# Mutational analysis of an antibody Fv designed against a DUF4242 protein

The starting design was an antibody Fv modelled across strands and adjoining helices of a DUF4242 domain-containing protein from Pseudomonadota. All structures, and every gain, loss or preservation of binding, were computed rather than measured.

Target: MKKIFEIPVYNEEVREIVRAGRSHNTLEDSWADMHLIEIRAHTAGEAMEICRRKHPEKMGFVLGDAAESVA

Starting design: VH: QVQLQQSGPRLVRPSQTLSLTCAISGDSIKSRVAGWSWIRQSPSRGLEWLGRTLYFRRWLDDYAVSVKSRITVNPDTSRNQFTLQLNSVTPEDTALYYCARMNVIPSSSSRGEYYWGQGTLVTVSS VL: QSALTQPASVSGSPGQSITISCTGTSSDIGRGNYVSWYQQHPDKAPKVLLYEVSKRPSGVSSRFSGSKSGNTASLTISGLQAEDQADYHCSSYANGYYVVFGGGTKLTVL

A model of the two together, with the target as the first chain:
Amino acid sequence: MKKIFEIPVYNEEVREIVRAGRSHNTLEDSWADMHLIEIRAHTAGEAMEICRRKHPEKMGFVLGDAAESVA
Amino acid sequence: QVQLQQSGPRLVRPSQTLSLTCAISGDSIKSRVAGWSWIRQSPSRGLEWLGRTLYFRRWLDDYAVSVKSRITVNPDTSRNQFTLQLNSVTPEDTALYYCARMNVIPSSSSRGEYYWGQGTLVTVSS
Amino acid sequence: QSALTQPASVSGSPGQSITISCTGTSSDIGRGNYVSWYQQHPDKAPKVLLYEVSKRPSGVSSRFSGSKSGNTASLTISGLQAEDQADYHCSSYANGYYVVFGGGTKLTVL
Repeated sequence: MKKIFEIPVYNEEVREIVRAGRSHNTLEDSWADMHLIEIRAHTAGEAMEICRRKHPEKMGFVLGDAAESVA
Repeated sequence: QVQLQQSGPRLVRPSQTLSLTCAISGDSIKSRVAGWSWIRQSPSRGLEWLGRTLYFRRWLDDYAVSVKSRITVNPDTSRNQFTLQLNSVTPEDTALYYCARMNVIPSSSSRGEYYWGQGTLVTVSS
Repeated sequence: QSALTQPASVSGSPGQSITISCTGTSSDIGRGNYVSWYQQHPDKAPKVLLYEVSKRPSGVSSRFSGSKSGNTASLTISGLQAEDQADYHCSSYANGYYVVFGGGTKLTVL
């Protein structure tokens, strides 16, 4: 049974550019702030893997730890 | 329910360091969705955000430019509290100081509310 | 220091609507920055009225509404009541990581 995991993510490259008073070429300024990303997965490790594919660290994304969402 | 309780001296002499403490109950200082801020209020300057700390793998700090050279916000996880340290104070630092829990997830489904401490009036004079 | 401009005072009669403006720069408000509004009665800490421009926390009356256009955010209070007499503050997340406040507006209900 899949669970819902929440992973905090922000983009350090966007954060640095916004702090310098400019905008990133392709990413919204809001990526300077933390976002909670919901991922359906069987485990936290699987959720992290899915999140890394969608938010690659090579593109400046910084991922926190996955935590199971409790309603 | 989240509550913030402030403590610290109400009178500080010029050139000294202002130190205030904010104790947190009903939440963890390592909350994944909160930033822990200091804000001050005076008749001449209104509300002025000073800085905050938050936990994301490590403690991330941001400070207002106007005080960046003099300010430190220090977390204490063992006591679930955070402190303001403002160095080299002048009478212009006289203000009502608040600590606050700020929502750091601006577009998330989290509806975290801003919780404010009771306020501490700090006077800087000889 | 305050980077956002609010009128120093506004007034209205019971039952009327009033609007309080909050103006910044493109980097303070215009870039889709999140704007919040706070109500502060004498000797009390500020209380959140609106967040993310127009969203109301639970327990806040629908008489309070918000909007943003260009570099200006607005708080509208409809059906003005005596207990609305207070100071009103706006804030924004400027540059994506810190909060900037307006200078505050004193609302008098006559």

The prefixes H: and L: mark the binder's heavy and light chains, and target residues have no prefix. Numbering is sequential along each chain.

In CDR-H2, H:F56 lay against a largely hydrophobic patch formed by P8, Y10, M34, V62, L63 and G64. Nearby, H:L54 touched M34 and H:I105 covered M34 and L36. H:R32 made a salt bridge with E6 and a hydrogen bond to its backbone, while H:R57 bonded to the backbone of L63. Framework residue H:D62 paired with R15 and R19, which also faced the like charges of H:R52 and H:K68, respectively. In the light chain, L:R31 paired with D29 and L:Y97 rested on R19.

Each variant was made from, and compared with, the best design so far, called the template.

## 1. H:V33M

H:V33M left predicted affinity essentially unchanged. The CDR-H1 valine had no stable target contact, whereas the longer methionine reached P8, and the backbone of L:Y97 gained a hydrogen bond to D33. These additions brought no clear benefit, and the template was kept.

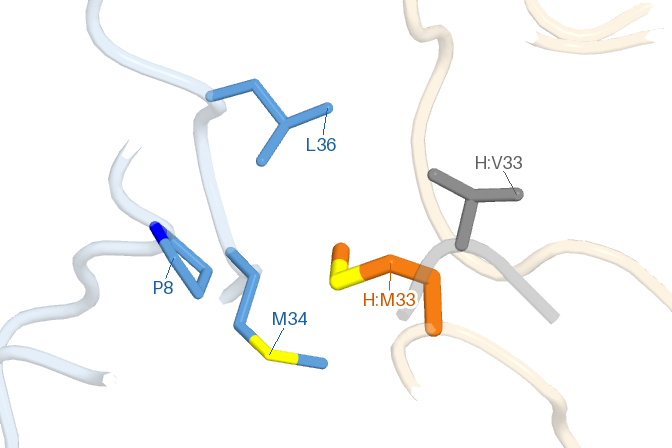
H:V33M with target P8, M34 and L36, showing the old side chain in gray, the new one in orange and target residues in blue. Only one of the repeated predictions is pictured each time, with dashes for its possible hydrogen bonds; the text goes by what most predictions agree on, which may be fewer bonds.

## 2. H:L60I, L:R31G and L:Y97R

Combining H:L60I, L:R31G and L:Y97R had a strongly negative predicted effect. The complex could not be modelled reliably, so the new contacts were unknown. Glycine could not keep the salt bridge to D29, and an arginine replacing the tyrosine beside R19 may have caused repulsion, but no mutation could be singled out.

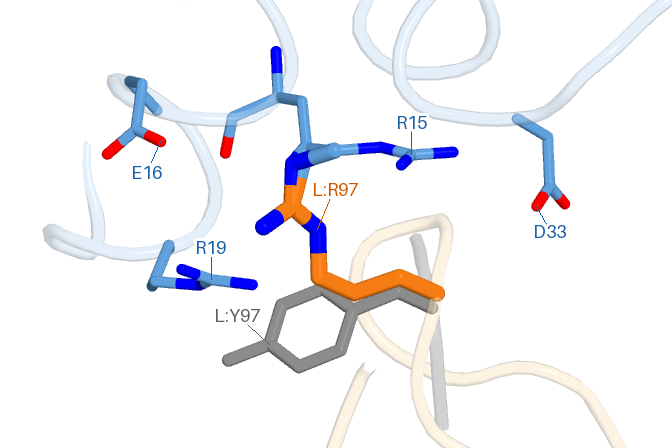
L:Y97R with target R15, E16, R19 and D33.

## 3. H:V33L, H:R111K and L:Y97F

The variant carrying H:V33L, H:R111K and L:Y97F outperformed the template in silico and replaced it. H:L33 reached P8, L:F97 lay against D33 where the tyrosine had touched R19, and H:S108 gained a hydrogen bond to E6. Neither residue at H:111 engaged the target steadily. Better nonpolar packing plausibly helped, although the individual contributions were unresolved.

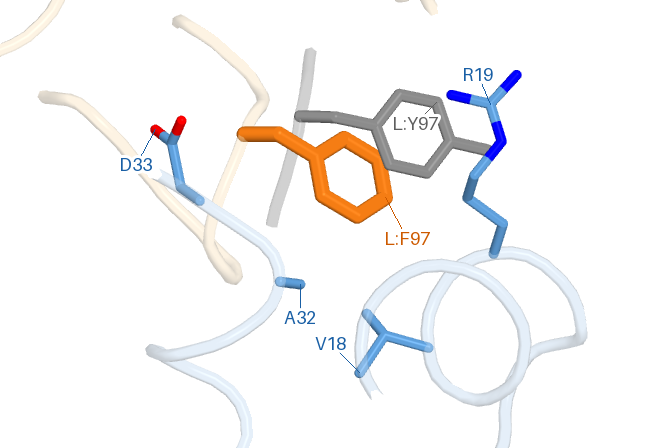
L:Y97F with target V18, R19, A32 and D33.

## 4. H:R32L, H:D61S and L:F97D

With H:R32L, H:D61S and L:F97D, predicted affinity fell sharply, and no dependable binding geometry emerged. In the template, H:R32 had bonded to the E6 backbone and touched A67, while the H:D61 backbone bonded to R15 and R19. Leucine lacks arginine's hydrogen-bond donors, and aspartate at L:97 would put a negative charge near D33. Either could have contributed.

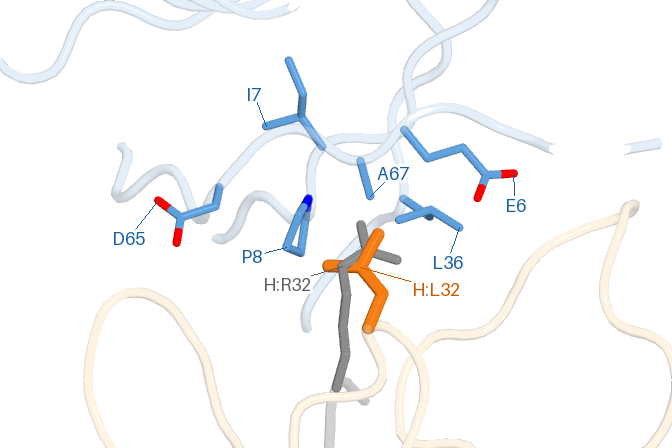
H:R32L with target E6, P8, D65 and A67.

## 5. H:L33M, H:L54S and L:Y93N

Together, H:L33M, H:L54S and L:Y93N underperformed in silico. H:M33 kept P8 and added L36, but H:S54 lost the leucine's marginal contact with M34. Position L:93 had no steady contact before or after. A small polar residue may have been a poor neighbour for the nonpolar M34.

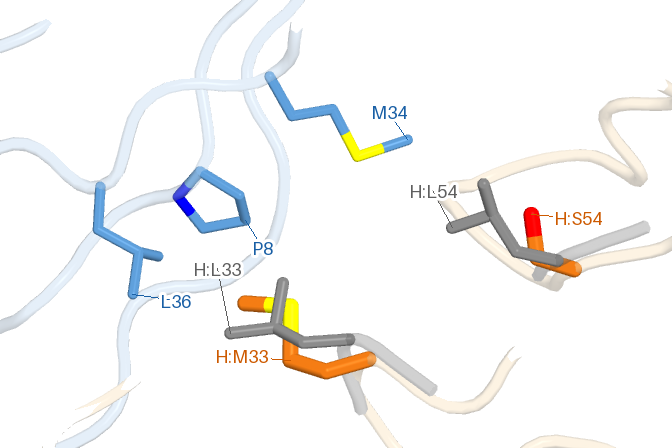
H:L33M and H:L54S with target P8, M34 and L36.

## 6. L:F97A

The predicted effect of L:F97A was negative. Ring packing against D33 gave way to a hydrogen bond from the alanine backbone, and H:V104 gained contact with M34. These apparently did not compensate for the lost aromatic surface in CDR-L3.

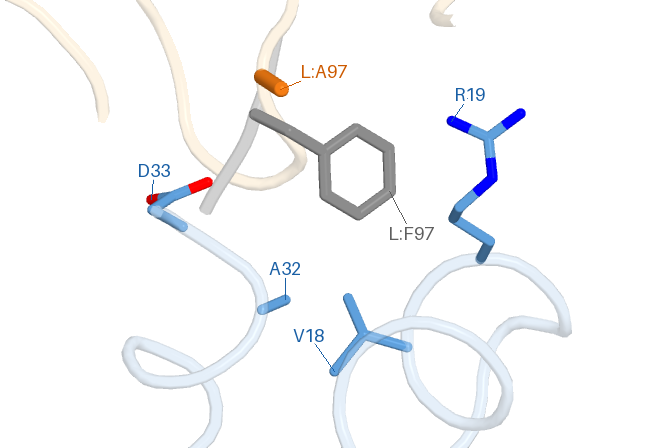
L:F97A with target V18, R19, A32 and D33.

## 7. H:S108I

H:S108I lowered predicted affinity. This CDR-H3 serine had bonded to E6 through its backbone and to E6 and S69 through its hydroxyl. Isoleucine merely rested against A71, suggesting that hydrogen bonds were worth more here than hydrophobic bulk.

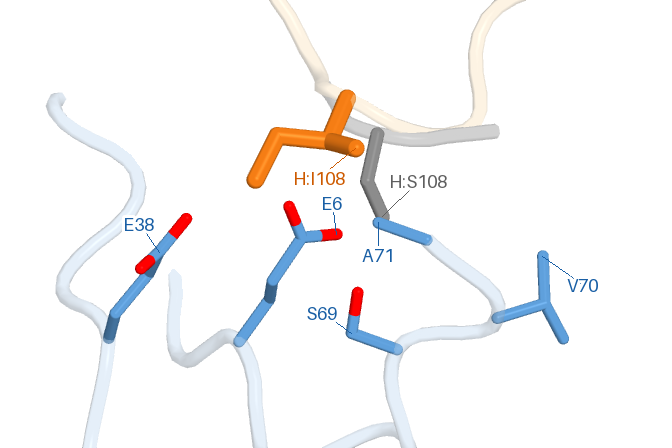
H:S108I with target E6, S69, V70 and A71.

## 8. H:R32M, H:R58M and L:R31H

The combination of H:R32M, H:R58M and L:R31H underperformed by a wide margin in silico. H:M32 touched P8 but lost the arginine's contacts with A67 and the E6 backbone. H:M58 gave up a salt bridge to E12, although it also removed a like charge near R15. L:H31 settled on S30, where arginine had only grazed D29 and S30. The lost polar interactions probably outweighed the new packing.

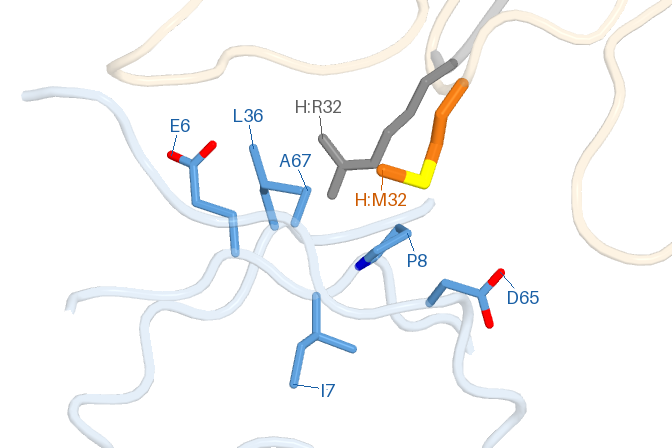
H:R32M with target E6, P8, D65 and A67.

## 9. H:F56M

H:F56M was predicted to be neutral and was not adopted. Methionine kept all of the phenylalanine's neighbours and added V9. The patch therefore seemed to accept a large hydrophobic side chain with or without a ring.

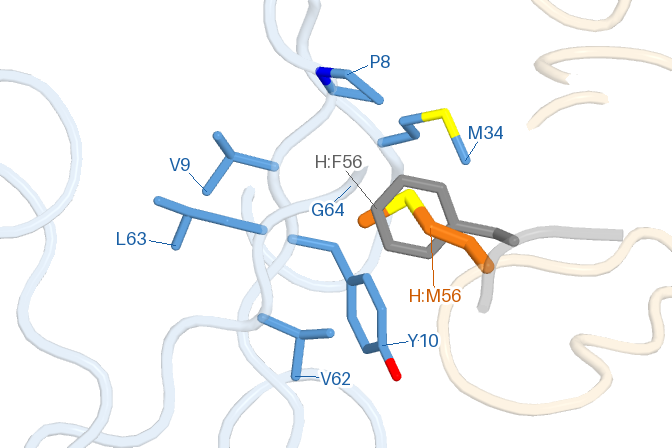
H:F56M with target P8, V9, Y10, M34, V62, L63 and G64.

## 10. L:Y93K

With L:Y93K, predicted affinity rose, and the variant became the template. The CDR-L3 tyrosine had no lasting contact, whereas lysine formed a salt bridge with D33. H:R52 also paired with D33, while H:R32 gained contact with P8 and H:L60 with R15. Complementing the charge of this loop aspartate was the likeliest source of the gain.

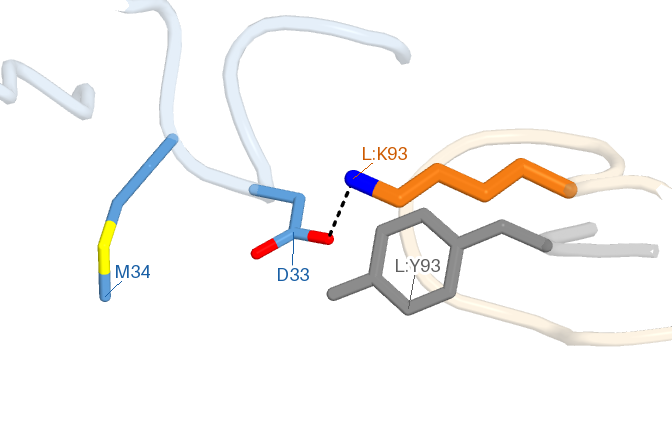
L:Y93K with target D33 and M34.

## 11. H:R57A, H:S108Q and L:F97Y

Introducing H:R57A, H:S108Q and L:F97Y had a negative predicted effect. H:A57 lost the bond to the L63 backbone and only brushed V62. H:Q108 kept its backbone bond to E6 but lost the serine's other interactions with E6, S69 and V70. L:Y97 skimmed R19 and D33, where phenylalanine had packed against both and A32.

The contacts that H:R32, H:R52 and H:L60 had acquired in variant 10 also disappeared. Although H:R32 regained A67 and H:S107 bonded to E6, the interface appeared to have loosened at several points.

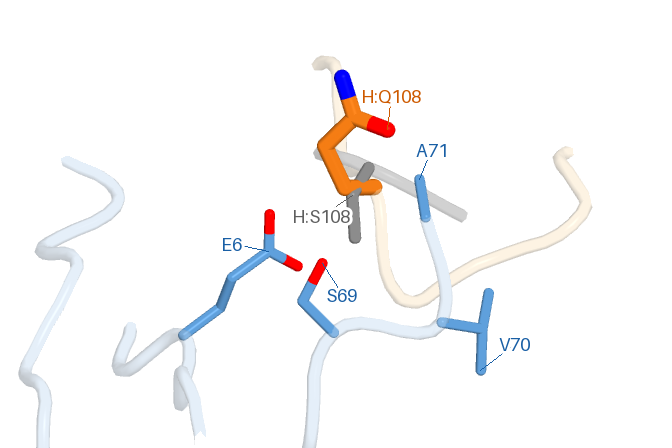
H:S108Q with target E6, S69, V70 and A71.

## 12. H:I105V

After H:I105V, predicted affinity held steady, and the template stayed in place. The shorter CDR-H3 side chain retained H35 and L36 but no longer reached M34, a contact that seemed dispensable at this position.

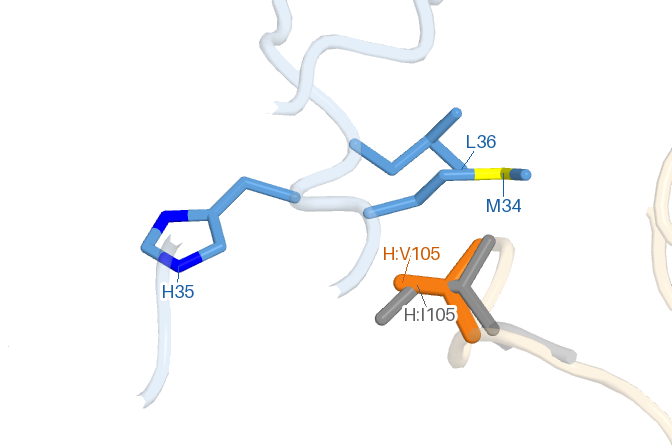
H:I105V with target M34, H35 and L36.

## 13. H:G35A, H:I105V and L:R31G

Jointly, H:G35A, H:I105V and L:R31G had a positive predicted effect, and all were carried forward. H:V105 touched M34 and L36 but not H35, L:G31 lost a glancing contact with S30, and H:R52 came near the like charge of R15. Neither residue at H:35 contacted the target steadily.

These contacts did not explain the gain. Because H:I105V alone had been neutral, the other mutations or the combination were presumably responsible, perhaps through loop conformation.

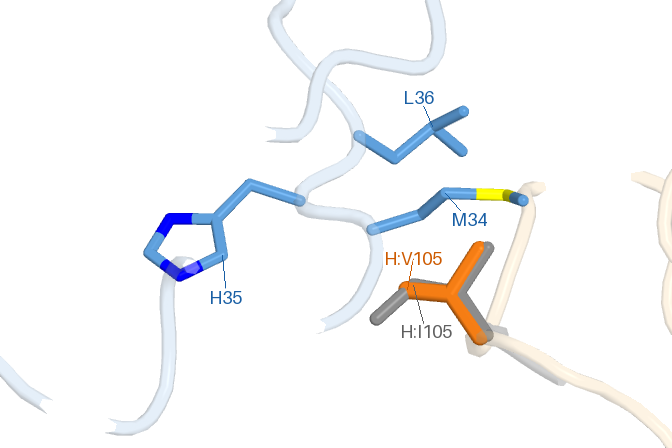
H:I105V in this variant, with target M34, H35 and L36.

## 14. H:L54V

H:L54V performed on a par with the template in silico and was not retained. Valine scarcely reached M34, against which leucine had packed, and H:V105 also lost that contact. Somewhat thinner coverage of M34 appeared tolerable.

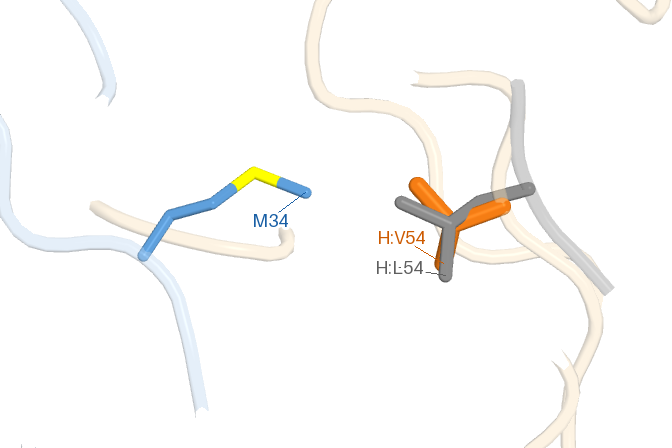
H:L54V with target M34.

## 15. H:L60I

H:L60I made no appreciable difference to predicted affinity, so leucine remained. Isoleucine kept Y10 but lost R15. The H:D61 bond to R15, the H:K68 bond to the R19 backbone and the H:V105 contact with M34 also lapsed. A new hydrogen bond from H:R58 to Y10 may have partly offset these losses.

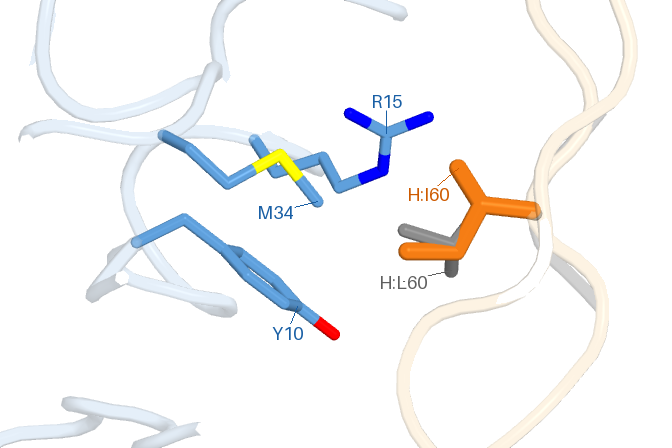
H:L60I with target Y10, R15 and M34.

## Final design and target preferences

Variant 13 was the best overall and far outperformed the starting design in silico, with a confidently predicted interface. It carried H:V33L, H:G35A, H:I105V, H:R111K, L:R31G, L:Y93K and L:Y97F.

Final design: VH: QVQLQQSGPRLVRPSQTLSLTCAISGDSIKSRLAAWSWIRQSPSRGLEWLGRTLYFRRWLDDYAVSVKSRITVNPDTSRNQFTLQLNSVTPEDTALYYCARMNVVPSSSSKGEYYWGQGTLVTVSS VL: QSALTQPASVSGSPGQSITISCTGTSSDIGGGNYVSWYQQHPDKAPKVLLYEVSKRPSGVSSRFSGSKSGNTASLTISGLQAEDQADYHCSSKANGFYVVFGGGTKLTVL

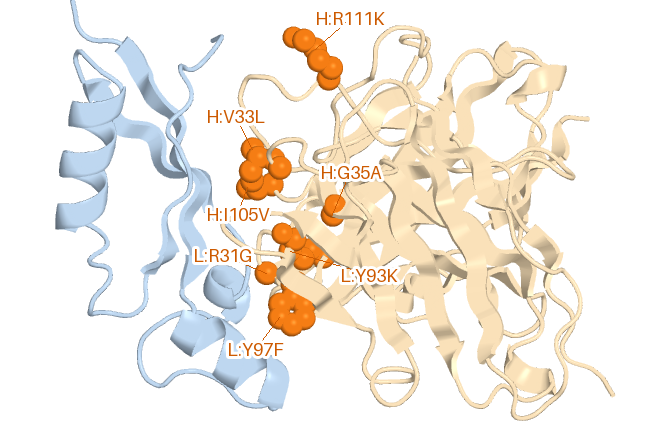
The final complex, with the target in pale blue, the binder in pale orange and side chains that differ from the start as orange spheres.

The predictions favored a hydrophobic centre over P8, Y10, M34 and L36. This meant a large nonpolar residue at H:56, either phenylalanine or methionine, supported by aliphatic side chains at H:33, H:54, H:60, H:104 and H:105. Single conservative exchanges in this region changed little.

Around that centre, they favored lysine at L:93 to pair with D33, phenylalanine at L:97 against V18, R19, A32 and D33, and serine at H:108 to bond with E6, S69 and V70. The best model also kept arginines at H:32 and H:57 for bonds to the target backbone, H:R58 opposite E12, and H:D62 opposite R15 and R19, although none of these was tested alone.

The predictions argued against truncating L:F97 or placing a bulky residue at H:108. Less certainly, because the evidence came from combined mutations, they also disfavored a charge at L:97, a small polar residue at H:54, and removal of the heavy-chain arginines that bond to the target.